The starting design was a nanobody (VHH) modelled against the 50S ribosomal subunit-associated GTPase HflX from Micromonospora, in a sequence that may cover only one domain of the protein. All structures and changes in binding described here came from computer prediction, with nothing measured at the bench.

Target sequence: MLAGVDVALVGLFSAKDKEFGRKLDLLAASVEARGGHVVSRHVQRRGVSSGGVDKMATPFSRRTLLSPGKAREVADACRACGVGVAIFANPLTDHQRAVLNDMFGCLVISGEDLR

Starting nanobody: QVQLQESGGGLVQPGGSLRLSCAASGFTFSDAPMRWYRQAPGEEREFVAFINSSGSVTNYADSVKGRFTISRDNGKNTLYLQMNSLKPEDTAVYFCVAFNVKILASWGQGTQVTVSS

The predicted pose of the binder on its target:
Amino acid sequence: MLAGVDVALVGLFSAKDKEFGRKLDLLAASVEARGGHVVSRHVQRRGVSSGGVDKMATPFSRRTLLSPGKAREVADACRACGVGVAIFANPLTDHQRAVLNDMFGCLVISGEDLR
Amino acid sequence: QVQLQESGGGLVQPGGSLRLSCAASGFTFSDAPMRWYRQAPGEEREFVAFINSSGSVTNYADSVKGRFTISRDNGKNTLYLQMNSLKPEDTAVYFCVAFNVKILASWGQGTQVTVSS
């Protein structure tokens, strides 16, 4: 139940992922089905231009998934808008959840947690 | 079943203080980040304060920074909001909210705070 809760959606997607919008739409529908209101969407794209496959497969940060600058940007937006729950389209480790929870000042979960 | 019960509201003069409490049951309180929200008549709900599950990280709306302090006692399953230097603009119903992965968000019934001369 998310009744009365403002929600931010967050995702890290390959620059070649043409379906990231659909993935976010599915998350938004899940939020609204639970009475929540999606108030922002935050997307970071990973480049594919050089550095090989290993660089493309690696998140920007093991602590937050996102680049430090992007993570701070999302955290500021969540605090300013009073976001109660931030939902990542990506799976998160327990460590990432804990770090992001403290950084964003709200509950941080993944789309898998809505199932 | 999650239950949240706020108390400690009332009528107070500008410059005064109140301490709100939120008694929690029906979930593992020590695992849950908590928030205070408030709602004045005819306005949308407004974020007031956040505290993480251990109590080590707090955050406040700009309008209350330096005047309000959120705290928790995980041994008593209770969330607190100490409100000092109260202003007429702080008049609202104050709600506590518990967040967890299973239920997502659970709201209390609210307690009225009125700041008037």
């Amino acid at each position: 139940m998310l009744a009365g809760v403002d929600v931010a959606l967050v995702g890290l997607f390959s620059a070649k992922d043409k379906e990231f919008g659909r993935k976010l739409d599915l998350l938004a529908a899940s939020v609204e089905a639970r009475g929540g209101h999606v108030v922002s969407r935050h997307v970071q794209r990973r480049g594919v231009s050089s550095g090989g496959v290993d660089k493309m497969a690696t998140p920007f940060s093991r602590r937050t998934l996102l680049s430090p600058g992007k993570a701070r940007e999302v955290a500021d937006a969540c605090r300013a808008c009073g976001v109660g729950v931030a939902i990542f389209a990506n799976p998160l480790t327990d460590h990432q959840r804990a770090v992001l929870n403290d950084m964003f000042g709200c509950l941080v979960i993944s789309g898998e947690d809505l199932r | 079943q999650v239950q949240l019960q706020e108390s400690g509201g009332g009528l107070v003069q500008p410059g005064g203080s109140l301490r709100l409490s939120c008694a929690a049951s029906g979930f593992t309180f020590s695992d849950a980040p908590m928030r205070w929200y408030r709602q004045a008549p005819g306005e949308e709900r407004e974020f007031v304060a956040f505290i993480n599950s251990s109590g080590s990280v707090t955050n406040y709306a700009d309008s209350v920074k330096g005047r309000f302090t959120i705290s928790r006692d995980n041994g008593k399953n209770t969330l607190y909001l100490q409100m000092n230097s109260l202003k007429p603009e702080d008049t609202a119903v104050y709600f506590c909210v518990a967040f967890n992965v299973k239920i997502l968000a659970s709201w209390g019934q609210g307690t009225q705070v009125t700041v008037s001369s």

Residues are numbered sequentially along each chain, without an antibody numbering scheme. The nanobody's CDR3 lay along the target's N-terminus and neighbouring strands, with I103 and A105 hydrogen-bonded backbone to backbone with target M1. From CDR1, R35 reached the backbone of two target loops. In CDR2, F50 rested against target G105 and C106, N52 and V57 met target D102, and N59 touched target R79. Framework F47 lay against target G82, while framework W107 hydrogen-bonded to the backbone of target A3 and covered target G4 and V5.

Trial 1 made the CDR3 substitution V101T, which ranked lower than the starting design. The valine had rested against target D113, and with threonine the model could not place the nanobody reliably. The two side chains are nearly the same shape, so the loss suggested that a hydroxyl was a poor replacement for a methyl here.

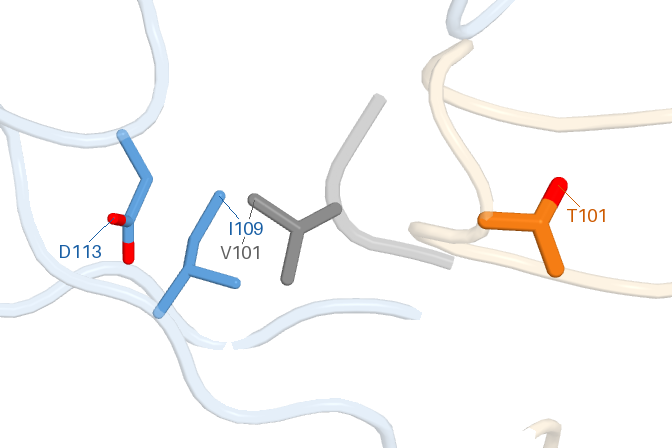
V101T is laid onto the earlier design's pose near target I109 and D113, with the old side chain gray, the new one orange and target residues blue. Each close-up shows one of several predicted models, with close polar atoms joined by dashes; the description keeps to bonds found in a majority of the models.

Trial 2, N100L in CDR3, left the ranking essentially unchanged. Asparagine and leucine both only grazed target L107, so the added hydrophobicity apparently found little to bury. The starting design remained the current lead.

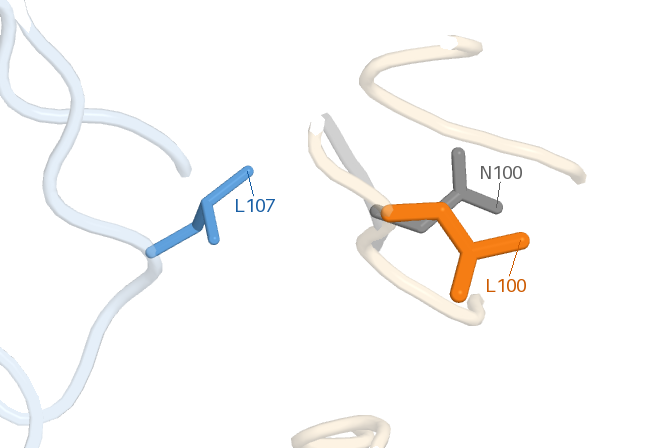
N100L is shown beside target L107.

In trial 3, F99W made binding less likely, by the model. This CDR3 phenylalanine had sat in a nonpolar patch formed by target V5, G84, V85 and L107. Tryptophan gave no dependable binding arrangement, perhaps because its larger ring system did not fit.

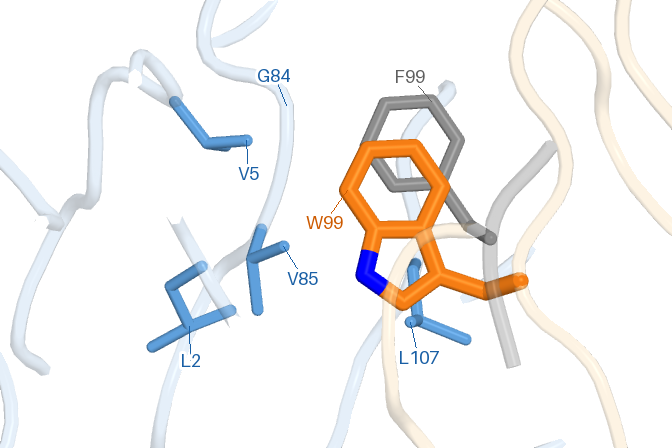
F99W is shown with target L2, V5, G84, V85 and L107.

Trial 4 put F99L at the same position and also ranked lower. The predicted complex again became uncertain. Leucine is nonpolar but smaller and lacks a flat ring, so the patch around target V5 and V85 seemed to need phenylalanine's shape as well as its hydrophobicity.

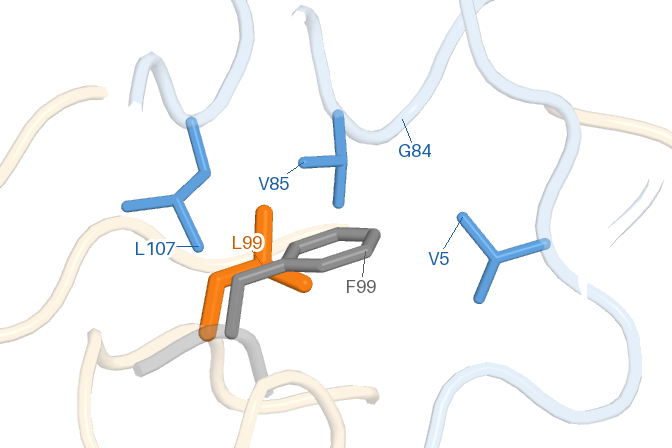
F99L is shown with target V5, G84, V85 and L107.

With N100W in trial 5, the design ranked below the current lead. The asparagine had only brushed target L107, yet tryptophan left the model unsure how the proteins met. Since leucine had been tolerated, excess bulk was a plausible cause.

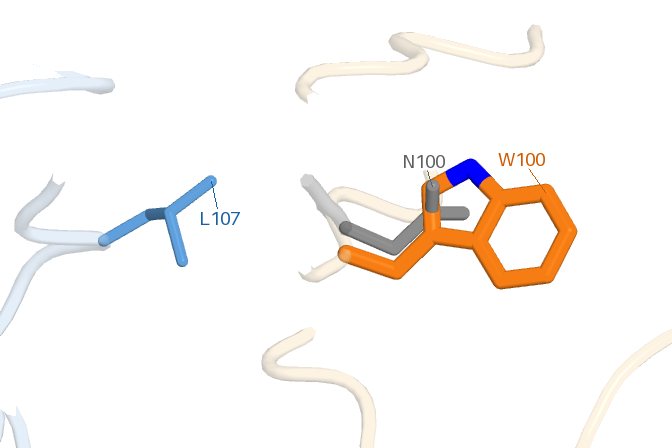
N100W is shown next to target L107.

Trial 6 tested R35W in CDR1, and the model judged it less likely to bind. Arginine had hydrogen-bonded to the backbone of target G82, V83 and G105, whereas the tryptophan variant had no reliable placement. A flexible side chain with several donors suits exposed loop carbonyls, and a rigid indole probably could not serve them.

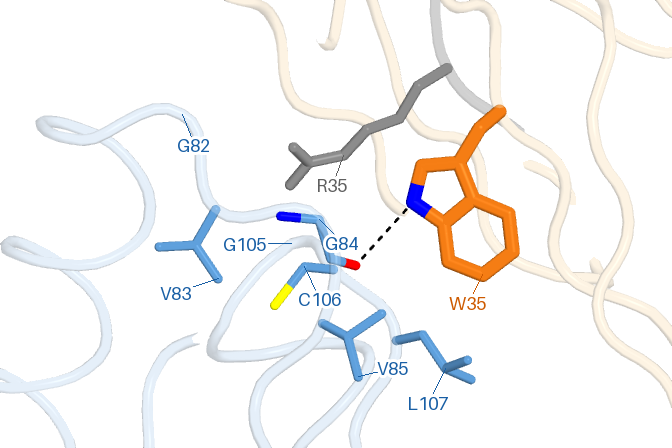
R35W is shown among target G82, V83, G84, V85, G105, C106 and L107.

Trial 7 introduced I103Y in CDR3, which ranked higher. Both residues made the same backbone hydrogen bond with target M1, and the tyrosine side chain added no contact, so the contacts did not explain the gain. This variant became the current lead.

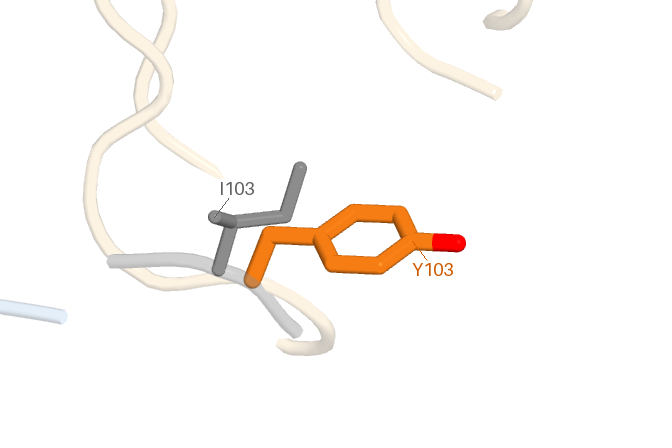
I103Y is shown with no target residue close enough to be drawn.

In trial 8, N100Q raised the predicted likelihood of binding. Glutamine, like asparagine, only skimmed target L107, but the neighbouring binder residue V101 gained contact with target I109. The longer amide may have helped indirectly, by letting CDR3 settle against that strand. N100Q joined I103Y in the current lead.

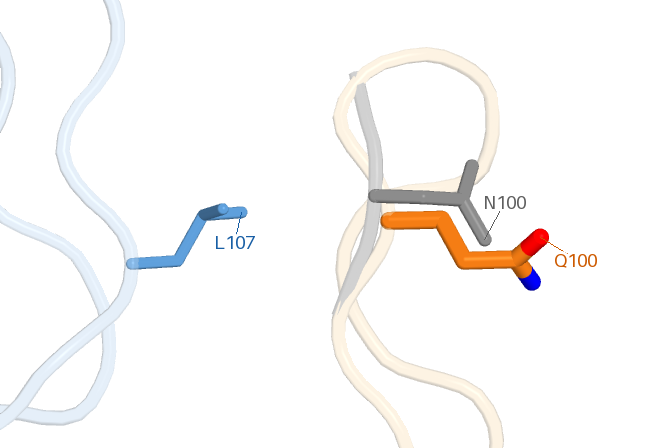
N100Q is shown beside target L107.

Trial 9 changed CDR1 with P33L, and the design ranked far higher. Proline had hardly reached target L107, while leucine lay against both that residue and target N101. The longer nonpolar side chain probably filled space between the target's helix and strand, although removing proline may also have relaxed the loop. Binder N59 lost its close contact with target R79, but the variant still became the current lead, now carrying P33L, N100Q and I103Y.

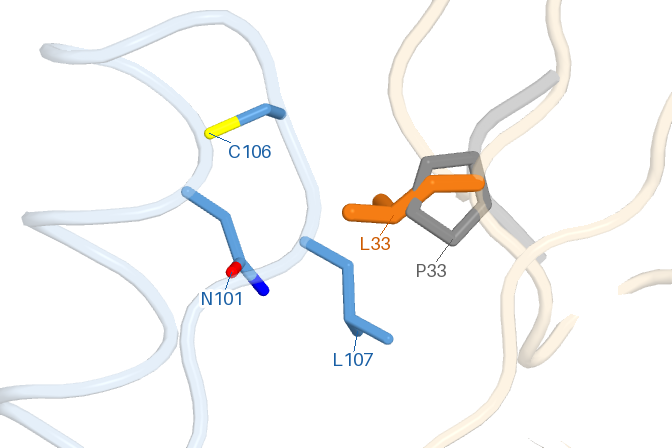
P33L is shown with target N101, C106 and L107.

Trial 10 repeated F99W on this background, where it ranked far lower. Phenylalanine's fit against target V5, G84, V85 and L107 once more gave way to an uncertain complex. The substitutions gained elsewhere had evidently not made tryptophan acceptable.

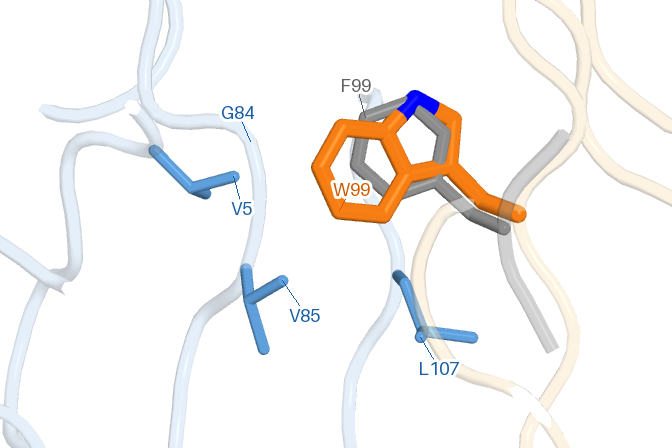
F99W is shown on the later design with target V5, G84, V85 and L107.

Trial 11, L104H in CDR3, was much less likely to bind, by the model. Leucine had nestled against target M1 and L2, and with histidine no trustworthy arrangement emerged. A polar ring was probably a poor partner for those two greasy side chains.

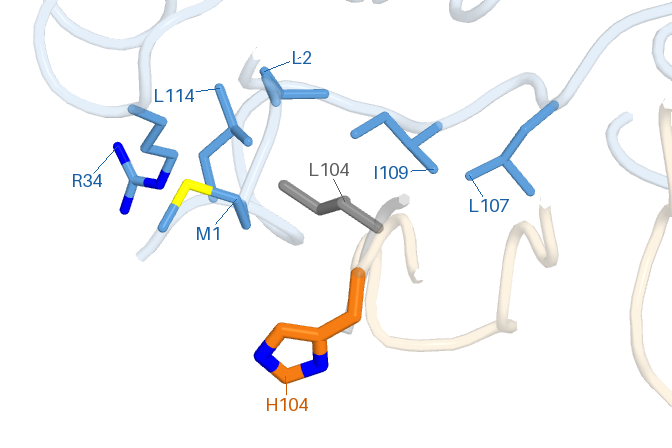
L104H is laid onto the earlier design's pose near target M1, L2, R34, L107, I109 and L114.

For trial 12, the CDR2 substitution F50I dropped far below the current lead. Phenylalanine had lain against target G105 and C106, which isoleucine scarcely reached. Glycine leaves backbone exposed for a flat ring to cover, and a shorter, branched side chain apparently could not do the same.

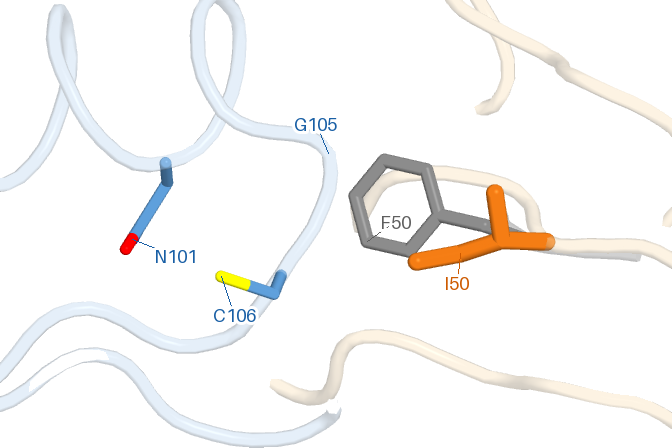
F50I is shown with target N101, G105 and C106.

Trial 13 made R35F, which also ranked far lower. In the current lead, arginine hydrogen-bonded to the backbone of target V83 and G105 and rested against target C106. Phenylalanine kept the C106 contact and reached target G84, and binder N59 regained target R79, but the hydrogen bonds were gone. Together with R35W, this suggested that aromatic packing could not replace arginine's polar contacts.

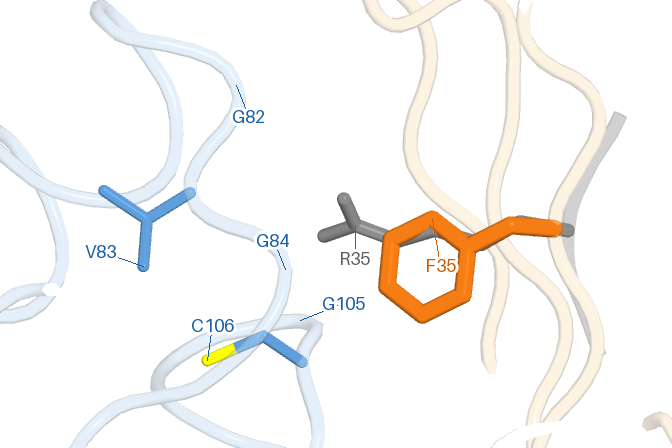
R35F is shown with target G82, V83, G84, G105 and C106.

In trial 14, N59Q in CDR2 ranked about level with the current lead and was not kept. Asparagine had only grazed target R79 and G105, and glutamine added an equally faint touch on target F104. Lengthening the amide at this rim position made no firm contact.

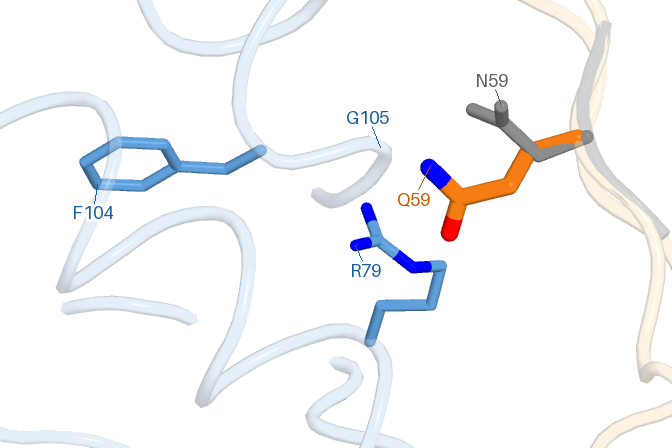
N59Q is shown with target R79, F104 and G105.

Trial 15, Y103V, made no appreciable difference to the ranking and was set aside. The backbone hydrogen bond with target M1 faded to a marginal contact. Neither that bond nor the aromatic ring seemed essential on this background, which left the earlier gain from I103Y unexplained.

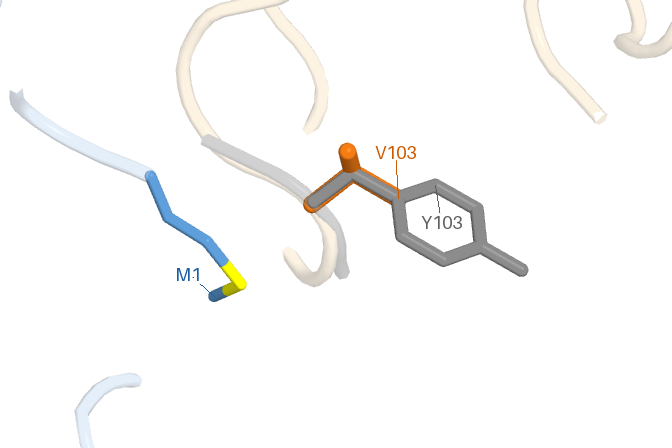
Y103V is shown beside target M1.

With Y103H in trial 16, binding was about as likely as before, by the model. Histidine preserved the backbone hydrogen bond with target M1. The tolerance was consistent with a side chain pointing away from the target, and tyrosine stayed in the current lead.

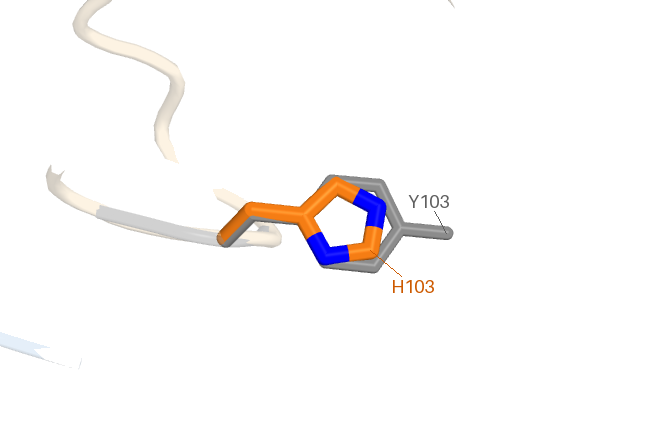
Y103H is shown without target residues, none being near enough to draw.

Trial 17 placed A105V in CDR3 and ranked much the same as the current lead. Valine kept the backbone hydrogen bond with target M1 and added contacts with target L2 and V5. However, binder F50 lost target C106, and binder Y103 lost its bond to target M1. The gains and losses may have cancelled, and alanine was retained.

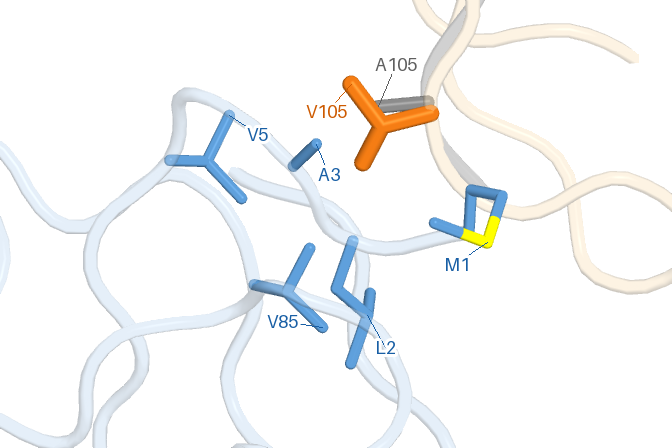
A105V is shown with target M1, L2, A3, V5 and V85.

In trial 18, N59W left the ranking about where it was. Where asparagine had made only glancing contacts, tryptophan lay against target R79 and G105 and hydrogen-bonded to the backbone of target D102. These additions brought no predicted benefit, for reasons the contacts did not reveal, and the substitution was not carried forward.

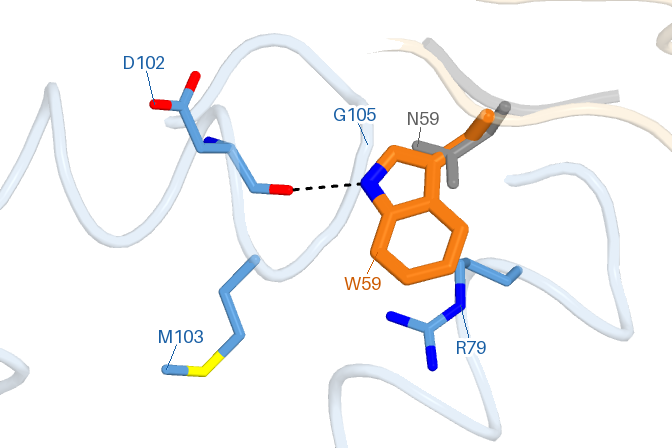
N59W is shown with target R79, D102, M103 and G105.

The best design overall was the one from trial 9, combining P33L, N100Q and I103Y. It ranked far higher than the starting design, and its interface was predicted with confidence.

Final nanobody: QVQLQESGGGLVQPGGSLRLSCAASGFTFSDALMRWYRQAPGEEREFVAFINSSGSVTNYADSVKGRFTISRDNGKNTLYLQMNSLKPEDTAVYFCVAFQVKYLASWGQGTQVTVSS

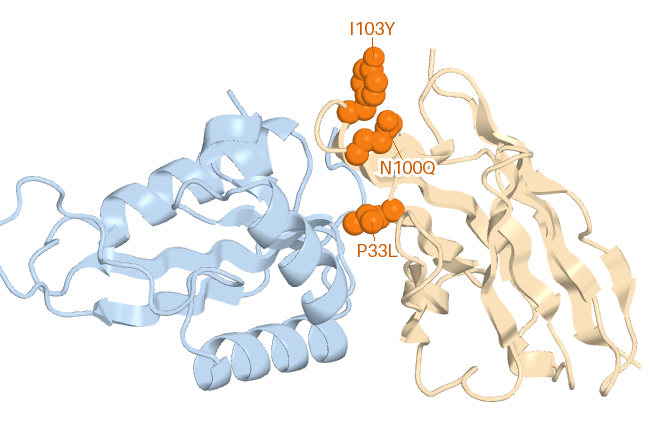
The whole final complex is shown with the target pale blue, the binder pale orange and the side chains that differ from the start as orange spheres.

For this target, the predictions favored a nonpolar core with hydrogen bonds to exposed backbone. On the binder, that meant phenylalanine at 99 for the patch around target V5, V85 and L107, and a flat ring at 50 over target G105 and C106. It also meant leucine at 104 against target M1 and L2, valine at 101 against target I109 and D113, and arginine at 35 for the backbone of target V83 and G105. Leucine at 33, reaching target N101 and L107, gave the largest predicted gain, and glutamine was preferred at 100. Binder N52, V57 and W107 also made contacts but were never varied.

The predictions disfavored aromatic replacements for binder R35, tryptophan at 99 or 100, smaller aliphatic residues at 50 or 99, and the polar residues tried at 101 and 104. Binder positions 59, 103 and 105 tolerated the changes made to the best design, but extra contacts at 59 and 105 did not raise the predicted likelihood of binding.